The target is a reactive intermediate/imine deaminase from Pseudomonadota. The site considered here consists mostly of loops, bordered by a helix and a strand, and it faces a 94-residue helical minibinder.

Target sequence: MLNVSRNLNLPHSPGIRAGDLIFLSGMVSVDPATGERSLGTVAHETRQILSNMAHMLESAGSSLERVVKINVLLYDMLEFENMNAVYREFFPHDPPARTTCGVQLSSGLKVEIDCIAIV

Starting binder: NELKKRLKEFIKEMKEENKEFKEQEKAMKENLKKIRKELEEEVKETGSEEAKEELREFEKTAKQEEKEFFFAKLQFIQGAHKTQNSMELEVAQQ

Co-folded model of the target and the binder:
Amino acid sequence: MLNVSRNLNLPHSPGIRAGDLIFLSGMVSVDPATGERSLGTVAHETRQILSNMAHMLESAGSSLERVVKINVLLYDMLEFENMNAVYREFFPHDPPARTTCGVQLSSGLKVEIDCIAIV
Amino acid sequence: NELKKRLKEFIKEMKEENKEFKEQEKAMKENLKKIRKELEEEVKETGSEEAKEELREFEKTAKQEEKEFFFAKLQFIQGAHKTQNSMELEVAQQ
């Protein structure tokens, strides 16, 4: 599907289309205007990630409403409700299946989210 | 030590590529702006329906080109930062 690694030879694809499904690699909080990490609270990072995910899905002919599965990776499970508060804004009705777990993330990053969507 | 060297080189390469994306984006927008101005002047000078239709088709194409560039940039940025995160964790485990 899409290979955006021009000079970096990345070991993974940012997204893969298989039939009617699109699989996005885990996304972290990045400001698309600057290309830099957009660090902050769990709420801030969740909002940045889901906004970027919406744009990526729309560019691929999908949308957040067509997402069927989400994994949310949190650096600290105590932040669960802070993530949820923002998450509900993006998935207000008929939300996708979701797994949420605590994992080690690189310093400064608090949230990583992937998805599977119908195109 | 070798992992740290690779990480430093990766970050340098990522920054250089990000700079190139910014330059390409600027060049693309400037080119689209130039073409738009030429088409708008033709519409103003002639008032023809053909000139108006050409401008409308250009705007559709320009929006699509900007969208595709934004998508490519975002995919690069996300992939690069995810790889950097993995390398940083690997270095920390040493």
């Amino acid at each position: 599907m899409l290979n955006v690694s021009r000079n970096l030879n990345l070991p993974h694809s940012p997204g893969i289309r298989a039939g009617d499904l699109i699989f996005l690699s885990g996304m972290v909080s990045v400001d698309p205007a600057t290309g830099e990490r957009s660090l902050g609270t769990v709420a801030h990072e969740t909002r940045q990630i889901l906004s970027n995910m919406a744009h990526m899905l729309e560019s691929a002919g999908s949308s957040l409403e067509r997402v069927v599965k989400i994994n949310v990776l949190l650096y600290d499970m105590l932040e669960f409700e802070n993530m949820n508060a923002v998450y509900r804004e993006f998935f207000p009705h008929d939300p996708p299946a979701r797994t949420t777990c605590g994992v080690q993330l690189s310093s400064g990053l608090k949230v990583e989210i992937d998805c599977i969507a119908i195109v | 030590n070798e992992l740290k060297k690779r990480l430093k080189e990766f970050i340098k390469e990522m920054k250089e590529e990000n700079k190139e994306f910014k330059e390409q984006e600027k060049a693309m927008k400037e080119n689209l702006k130039k073409i738009r101005k030429e088409l708008e002047e033709e519409v103003k000078e002639t008032g023809s329906e053909e000139a108006k239709e050409e401008l409308r088709e250009f705007e559709k194409t320009a929006k699509q080109e900007e969208k595709e560039f934004f998508f490519a940039k975002l995919q690069f940025i996300q992939g690069a930062h995810k790889t950097q995160n993995s390398m940083e964790l690997e270095v920390a485990q040493q």

All structures and outcomes here come from computational prediction, not from measurement. Each trial alters the baseline, the best design so far. Changed residues belong to the binder, and the partners they touch belong to the target.

Q: Trial 1 makes Asn18Phe and Lys82Val. Asn18 hydrogen-bonds to the Thr34 backbone, while Lys82 lies against His12 and Gly26 and forms a salt bridge with Glu112. Is predicted binding improved or set back?

A: Improved, and this becomes the baseline. Phe18 covers Ala33, Thr34 and Gly35, and Val82 meets Val28. The new nonpolar contacts may outweigh the lost polar ones, though neither change is tested alone.

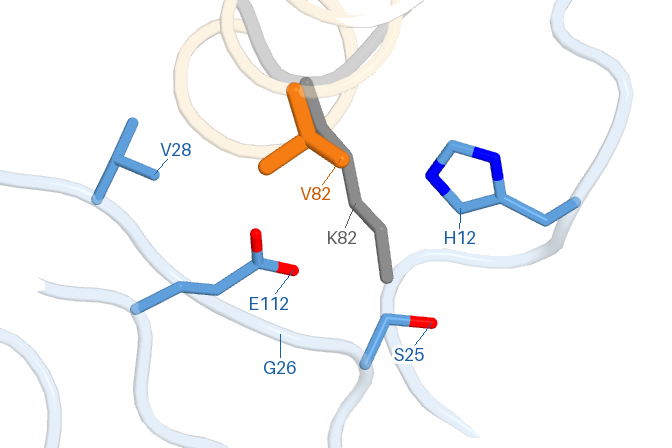
Lys82Val near target His12, Val28 and Glu112, with the old side chain gray, the new one orange and target residues blue. Here and below, any dashes link polar atoms that lie close in one sampled model; the description keeps to bonds found in a majority of the models.

Q: Trial 2 makes Phe10Met, Gln24His, Phe70His and Gly79Ile. Phe10 rests on Leu8 and Leu10, and Phe70 on Pro32 and His55. Gln24 grazes Arg6, and Gly79 grazes Leu10 and His12. Is the prediction better, worse or a tie?

A: Far worse, with no reliable placement of the binder. Losing phenylalanine packing could be responsible, as could crowding where glycine sat.

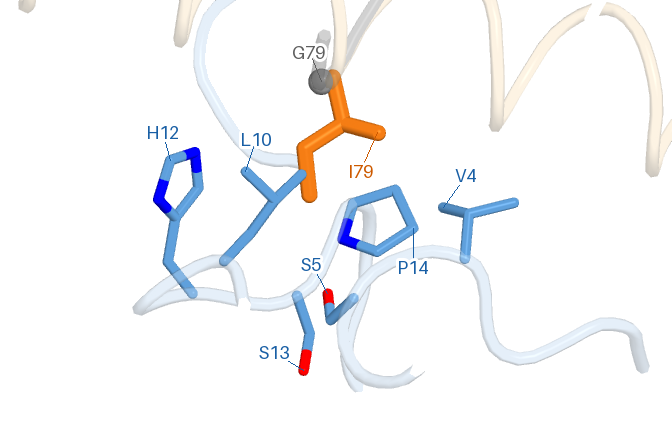
Gly79Ile near target Leu10, His12 and Pro14.

Q: Trial 3 makes Glu20Tyr and Ile77Tyr. Glu20 hardly reaches Asn7, and Ile77 sits against Val30 and Gly35. Would this mature predicted affinity?

A: No, it erodes it. Tyr20 meets Arg6 and Tyr77 adds Pro32 and Thr34, but the binder's Phe18 loses Thr34. The large ring may compete with its neighbor for the same loop.

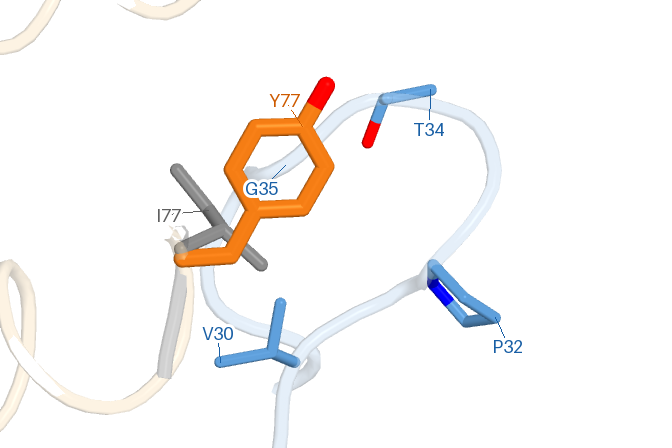
Ile77Tyr beside target Val30, Pro32, Thr34 and Gly35.

Q: Trial 4 makes Glu17Asp, Glu20Lys, Lys73Arg and Phe76Trp. Glu17 touches Ser5 and bonds to the Arg6 and Asn7 backbone, and Phe76 covers Val4, Ser5 and Leu8. Glu20 and Lys73 skim Asn7 and Pro32, respectively. Is modelled recognition compromised?

A: No, it is about the same, so the baseline stays. Asp17 bonds to Asn7 and Leu8, Arg73 bonds to the Pro32 backbone, Trp76 meets Arg6 and Leu8, and Lys20 remains peripheral. These largely conservative swaps seem to trade comparable contacts.

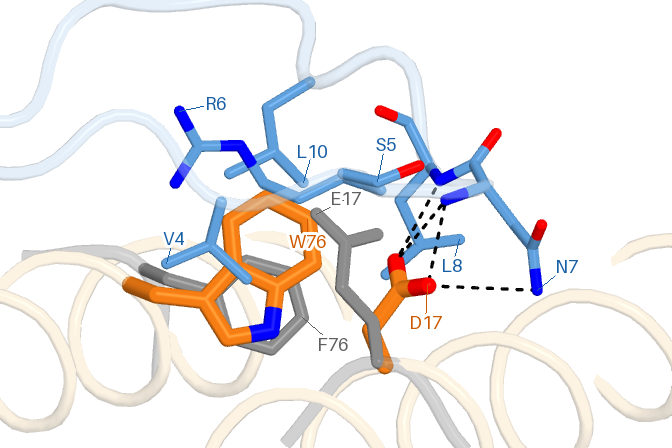
Glu17Asp and Phe76Trp along target Val4 through Leu8.

Q: Trial 5 makes Phe71Val, Ile77Val, Gln84Met and Asn85His. Phe71 touches Met56, Ser59 and Ala60, and Ile77 touches Val30 and Gly35. Gln84 brushes Arg37, while Asn85 bonds to Ser106 and touches Leu109. Is the binder likely to be stickier?

A: Yes, it is predicted to be stickier, and all four changes carry forward. Val71 keeps Ser59, Val77 adds Pro32, and Met84 stays marginal. His85 adds Leu105 while still bonding to the Ser106 backbone. The smaller valines may let the helix settle, as the binder's Leu74 now reaches Pro32 too.

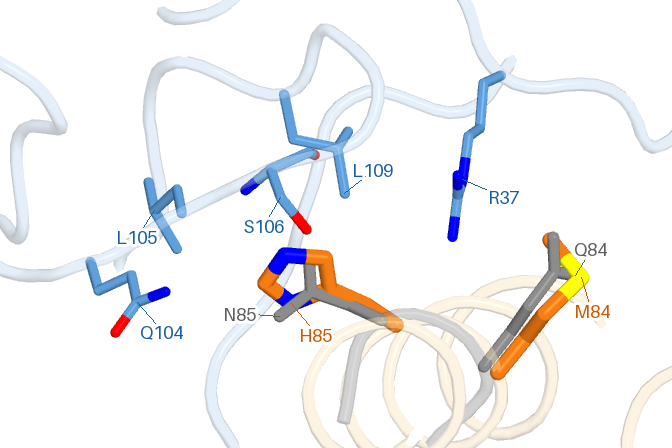
Asn85His and Gln84Met near target Arg37, Leu105, Ser106 and Leu109.

Q: Trial 6 makes Glu17Asn, Gln24Arg, Lys73Glu and Glu88Met. Glu17 bonds along Ser5 to Asn7, and Glu88 pairs with Arg37 and bonds to Ser107. Gln24 lightly touches Arg6, as Lys73 does Pro32 and Ala33. Is this a predicted improvement or a regression?

A: A large regression, leaving the binding position uncertain. Removing the acid that pairs with Arg37 is one plausible cause among several.

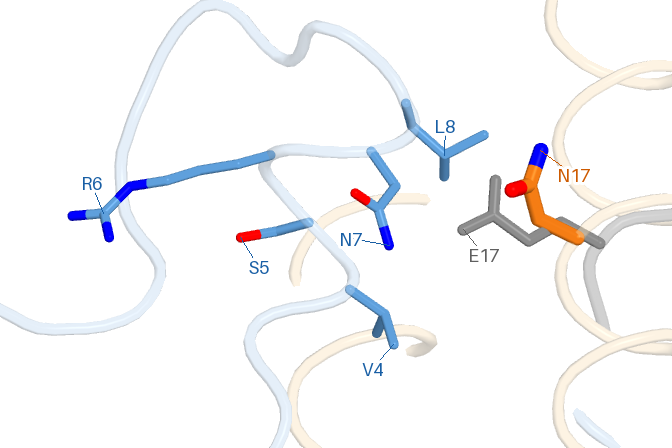
Glu17Asn near target Ser5, Arg6 and Asn7.

Q: Trial 7 makes Met14Asp and Ala72Gly. Met14 only grazes Leu8, and Ala72 only grazes Val4. Does the modelled binding come out better, worse or tied?

A: Far worse, although Asp14 gains a salt bridge with Arg6, and Gly72 still skims Leu2 and Val4. A charge beside Leu8 may be costly, and both new residues tend to weaken helices.

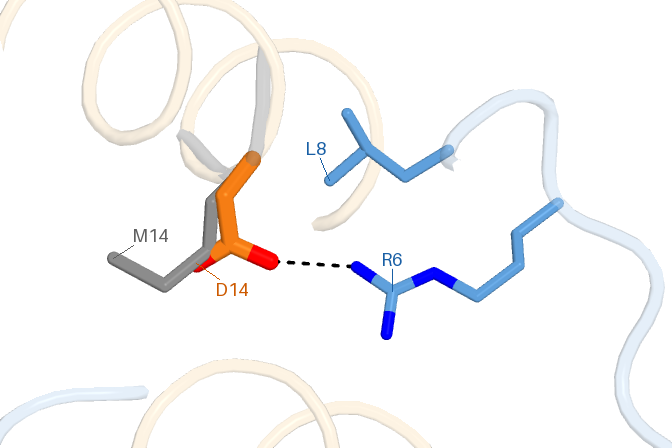
Met14Asp with target Arg6 and Leu8.

Q: Trial 8 makes Gln78Met, His85Glu, Glu88Trp and Leu89Pro. Gln78 touches Met27 and Val30 and bonds to the Val28 backbone. His85 lies against Leu105, Ser106 and Leu109, Glu88 holds Arg37 and Ser107, and Leu89 touches Gln104. Should we expect affinity to mature?

A: No, predicted affinity falls steeply, and no dependable complex emerges. Several polar anchors are replaced at once, and proline probably disrupts the helix.

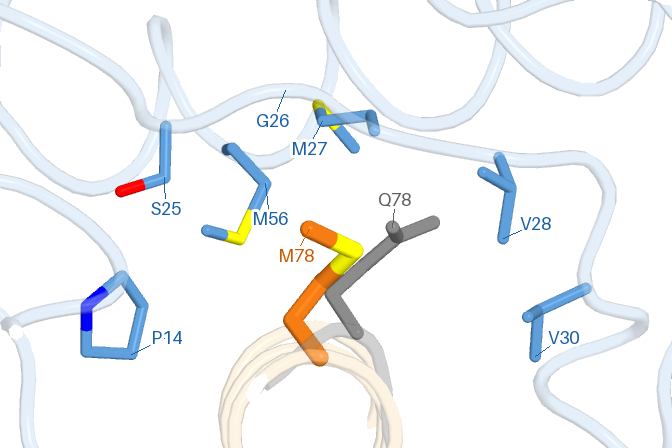
Gln78Met near target Gly26, Met27, Val28 and Val30.

Q: Trial 9 makes Gln78Asn and Gln93Asn. Gln78 again starts against Met27, Val28 and Val30, while Gln93 scarcely reaches Gln104. Does predicted recognition suffer?

A: No, it improves, and both changes join the baseline. Asn78 bonds to the backbones of Gly26 and Val28 and keeps Met27, while Asn93 bonds to Gln104. The shorter amides appear to sit at better hydrogen-bonding distances.

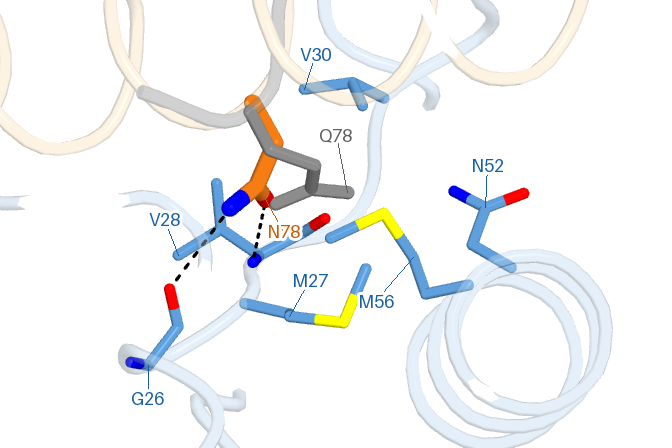
Gln78Asn beside target Gly26, Met27 and Val28.

Q: Trial 10 makes Phe70Ile and Glu88Tyr. Phe70 spans Pro32 and His55, and Glu88 engages Arg37 and Ser107. Is a stickier binder expected?

A: No, it is predicted to be much less sticky, and its placement is unreliable. Tyrosine cannot form the salt bridge and isoleucine lacks a flat ring, so either could be the cause.

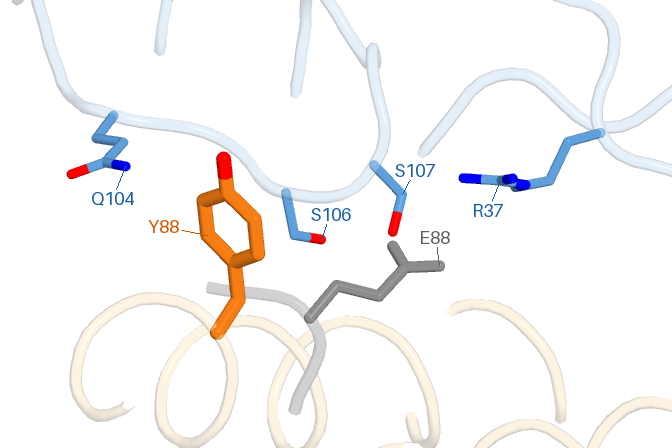
Glu88Tyr near target Arg37, Ser106 and Ser107.

Q: Trial 11 makes Glu13Leu, Lys22Ile and Phe76Glu. Glu13 brushes Asn7 and Leu8, Lys22 brushes Ala33, and Phe76 rests on Ser5 and Leu8. Does computed binding advance or regress?

A: It regresses. Leu13 stays marginal, Ile22 has no lasting contact, and Glu76 pairs with Arg6. That salt bridge probably fails to replace the ring's cover over Leu8.

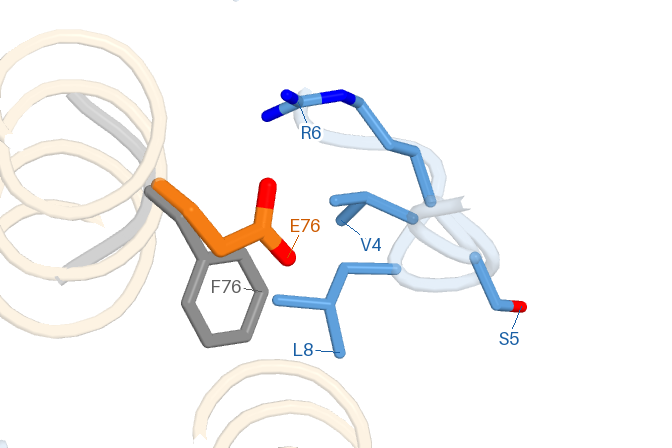
Phe76Glu near target Ser5, Arg6 and Leu8.

Q: Trial 12 makes Met84Trp and Leu89Phe. Met84 just reaches Arg37, and Leu89 touches Gln104. Would you call the predicted binding better, worse or tied?

A: Far worse. Trp84 lies against Arg37 and Phe89 keeps Gln104, but the binder's Asn93 loses its bond to Gln104. The added bulk may disturb this end of the helix.

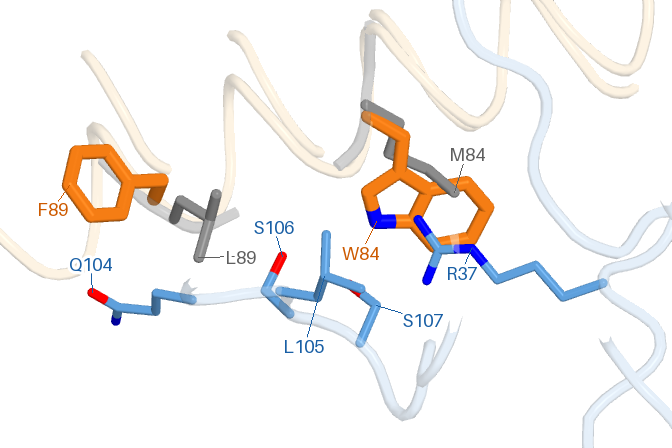
Leu89Phe and Met84Trp near target Arg37 and Gln104.

Q: Trial 13 makes Phe18Tyr and Lys73Arg. Phe18 covers Thr34 and Gly35, and Lys73 skims Pro32 and Ala33. Is this affinity-maturing in the prediction?

A: No, computed affinity drops sharply. Tyr18 keeps its packing and bonds to the Ala33 and Gly35 backbone, while Arg73 bonds to the Pro32 backbone. The contacts do not explain the loss. Arg73 appeared in the trial 4 tie, which casts some suspicion on tyrosine.

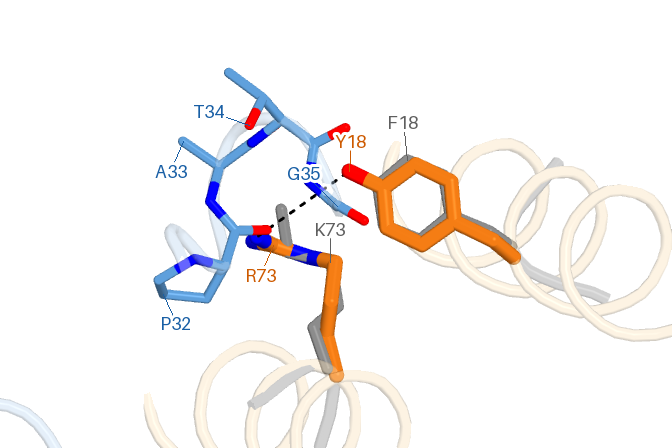
Phe18Tyr and Lys73Arg along target Pro32 through Gly35.

Q: Trial 14 makes Glu13Trp, Glu20Pro, Phe70Ala and Leu74Phe. Glu13 and Glu20 graze Asn7, the former also Leu8. Phe70 touches Pro32 and His55, and Leu74 touches Pro32, Asn52 and Met56. Is recognition expected to be compromised?

A: Yes, severely. Trp13 meets Leu8, but Pro20 and Ala70 make no stable contact. Phe74 takes over Pro32 and His55 while abandoning Asn52 and Met56. Thinner packing on the target helix and a proline within a binder helix may both hurt.

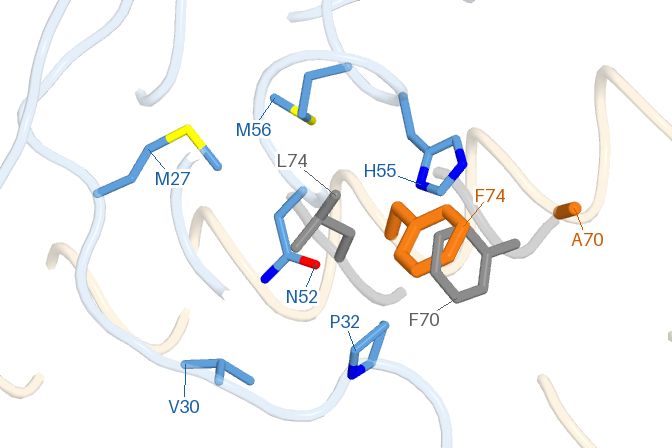
Leu74Phe and Phe70Ala near target Pro32, Asn52, His55 and Met56.

Q: Trial 15 makes Phe18Asn, Glu40Lys, Val77Leu and His85Gln. Phe18 covers Thr34 and Gly35, Glu40 has no regular partner, Val77 touches Val30 and Gly35, and His85 meets Leu105, Ser106 and Leu109. Is a tighter grip likely?

A: No, the predicted grip is much weaker. Lys40 stays clear of the target, Leu77 adds Pro32, and Gln85 adds bonds to Glu112 and the Ser106 backbone. Asn18 trades ring packing for a Thr34 backbone bond, partly undoing trial 1, which may outweigh those gains.

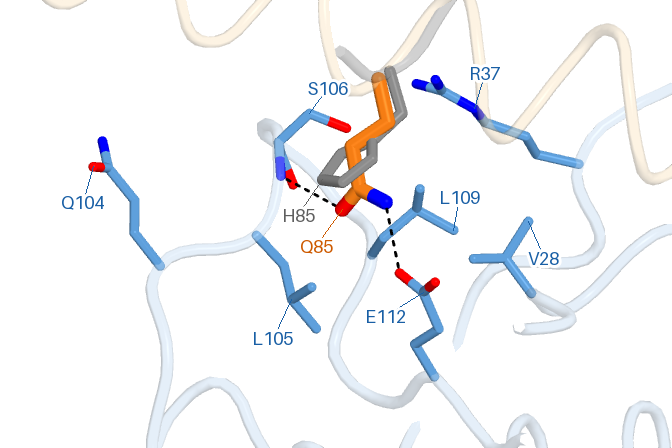
His85Gln near target Leu105, Ser106, Leu109 and Glu112.

Q: Trial 16 makes Phe18Tyr and Val77Phe. Both old residues touch Gly35, with Phe18 also on Thr34 and Val77 on Val30. Is the modelled result an improvement or a regression?

A: A large regression. Each new ring retains only Gly35. As trial 3 hinted, this loop may lack room for aromatics at both positions.

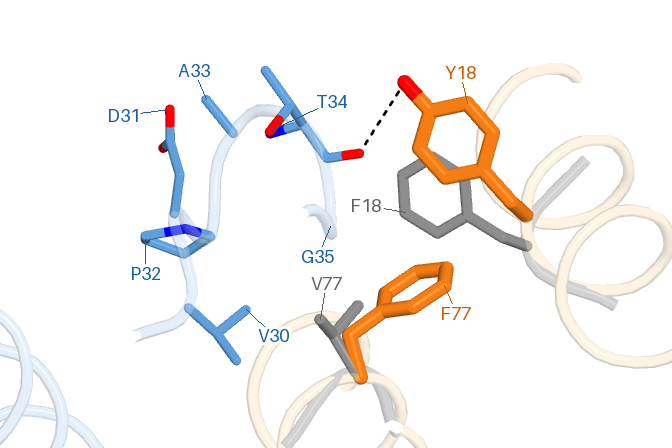
Phe18Tyr and Val77Phe near target Val30, Thr34 and Gly35.

Q: Trial 17 makes Met14Tyr, Phe21Val and Gln24Glu. Met14 grazes Leu8, Phe21 grazes Val4, and Gln24 has no consistent contact. Is the prediction better, worse or level?

A: Better, and all three changes enter the baseline. Tyr14 lies against Leu8 and bonds to the Gly35 backbone, while Val21 only brushes Arg6 and Glu24 stays free. Bridging two target loops is a likely benefit, though tyrosine is not tested alone.

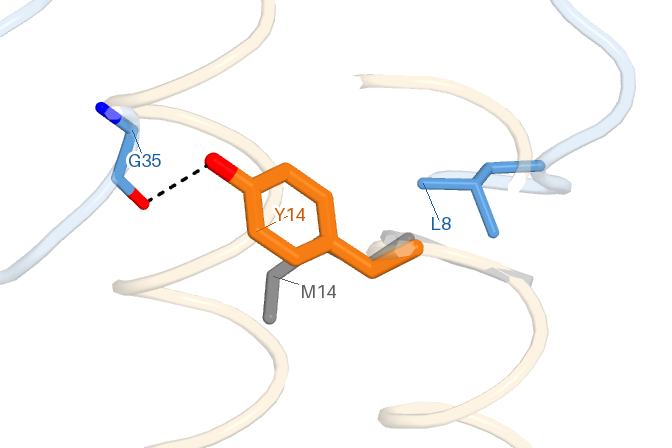
Met14Tyr with target Leu8 and Gly35.

Q: Trial 18 makes Phe70Met, Leu89Phe and Asn93Phe. Phe70 spans Pro32 and His55, Leu89 touches Gln104 and Leu105, and Asn93 bonds to Gln104. Would computed affinity mature?

A: No, it erodes greatly. Phe89 adds Ser106, but Met70 loses Pro32 and Phe93 gives up the hydrogen bond. Those losses probably outweigh the extra packing.

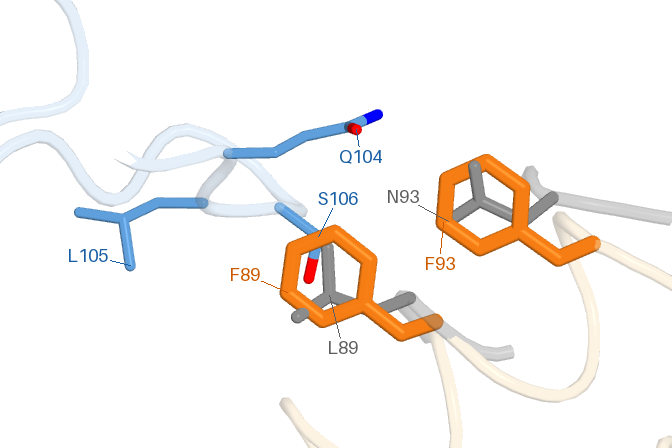
Leu89Phe and Asn93Phe near target Gln104, Leu105 and Ser106.

Q: Trial 19 makes Phe76Ile and Leu89Gln. Phe76 rests on Arg6 and Leu8, and Leu89 on Gln104 and Leu105. Does this compromise modelled recognition?

A: Yes, it does. Ile76 only skims Ser5 and Leu8. Gln89 bonds to the Gln104 backbone but leaves Leu105, and the binder's Asn93 loses its bond. Reduced nonpolar contact is a likely reason.

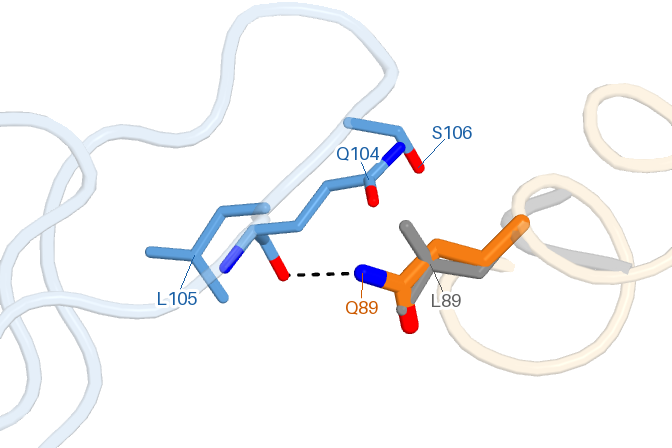
Leu89Gln near target Gln104, Leu105 and Ser106.

The best design is the trial 17 baseline, which gathers the changes from trials 1, 5, 9 and 17. It is predicted to bind far better than the start, with a confidently modelled interface.

Final binder: NELKKRLKEFIKEYKEEFKEVKEEEKAMKENLKKIRKELEEEVKETGSEEAKEELREFEKTAKQEEKEFFVAKLQFVNGAHVTMHSMELEVANQ

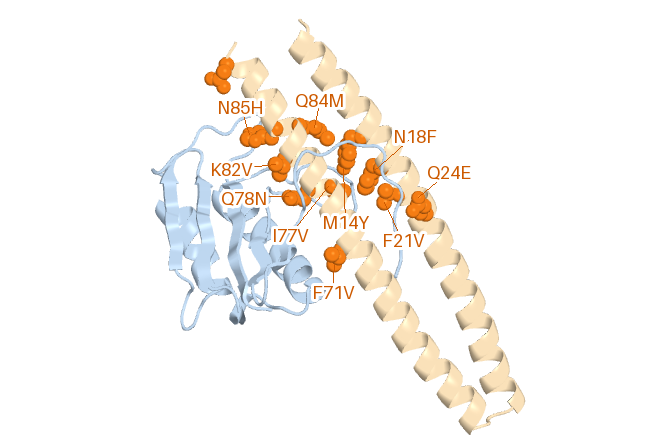
The final complex, with the target pale blue, the binder pale orange and side chains that differ from the start as orange spheres.

What does this target want? Because changes always come in groups, each preference is an inference. The predictions favor binder aromatics at 10, 14 and 76 around target Leu8, with Tyr14 also reaching Gly35. They favor phenylalanine at 18 over target Thr34 and Gly35, and at 70 across Pro32 and His55. Compact nonpolar side chains suit the middle of the interface: valine at 71, 77 and 82, and leucine at 74.

For polar contacts, the predictions favor the binder's Asn78 against the target's Gly26 and Val28 backbone, His85 at Ser106, Glu88 at Arg37, and Asn93 at Gln104, with Leu89 packed alongside. The binder's Glu17 and His81, present from the start, bond to the Asn7 and Gly35 backbones, respectively.

The predictions disfavor replacing Phe70 or Glu88, tyrosine at 18, rings at 77 or 89, acids at 14 or 76, and proline within the helices. An added hydrogen bond or salt bridge often fails to help, especially when it costs nonpolar packing.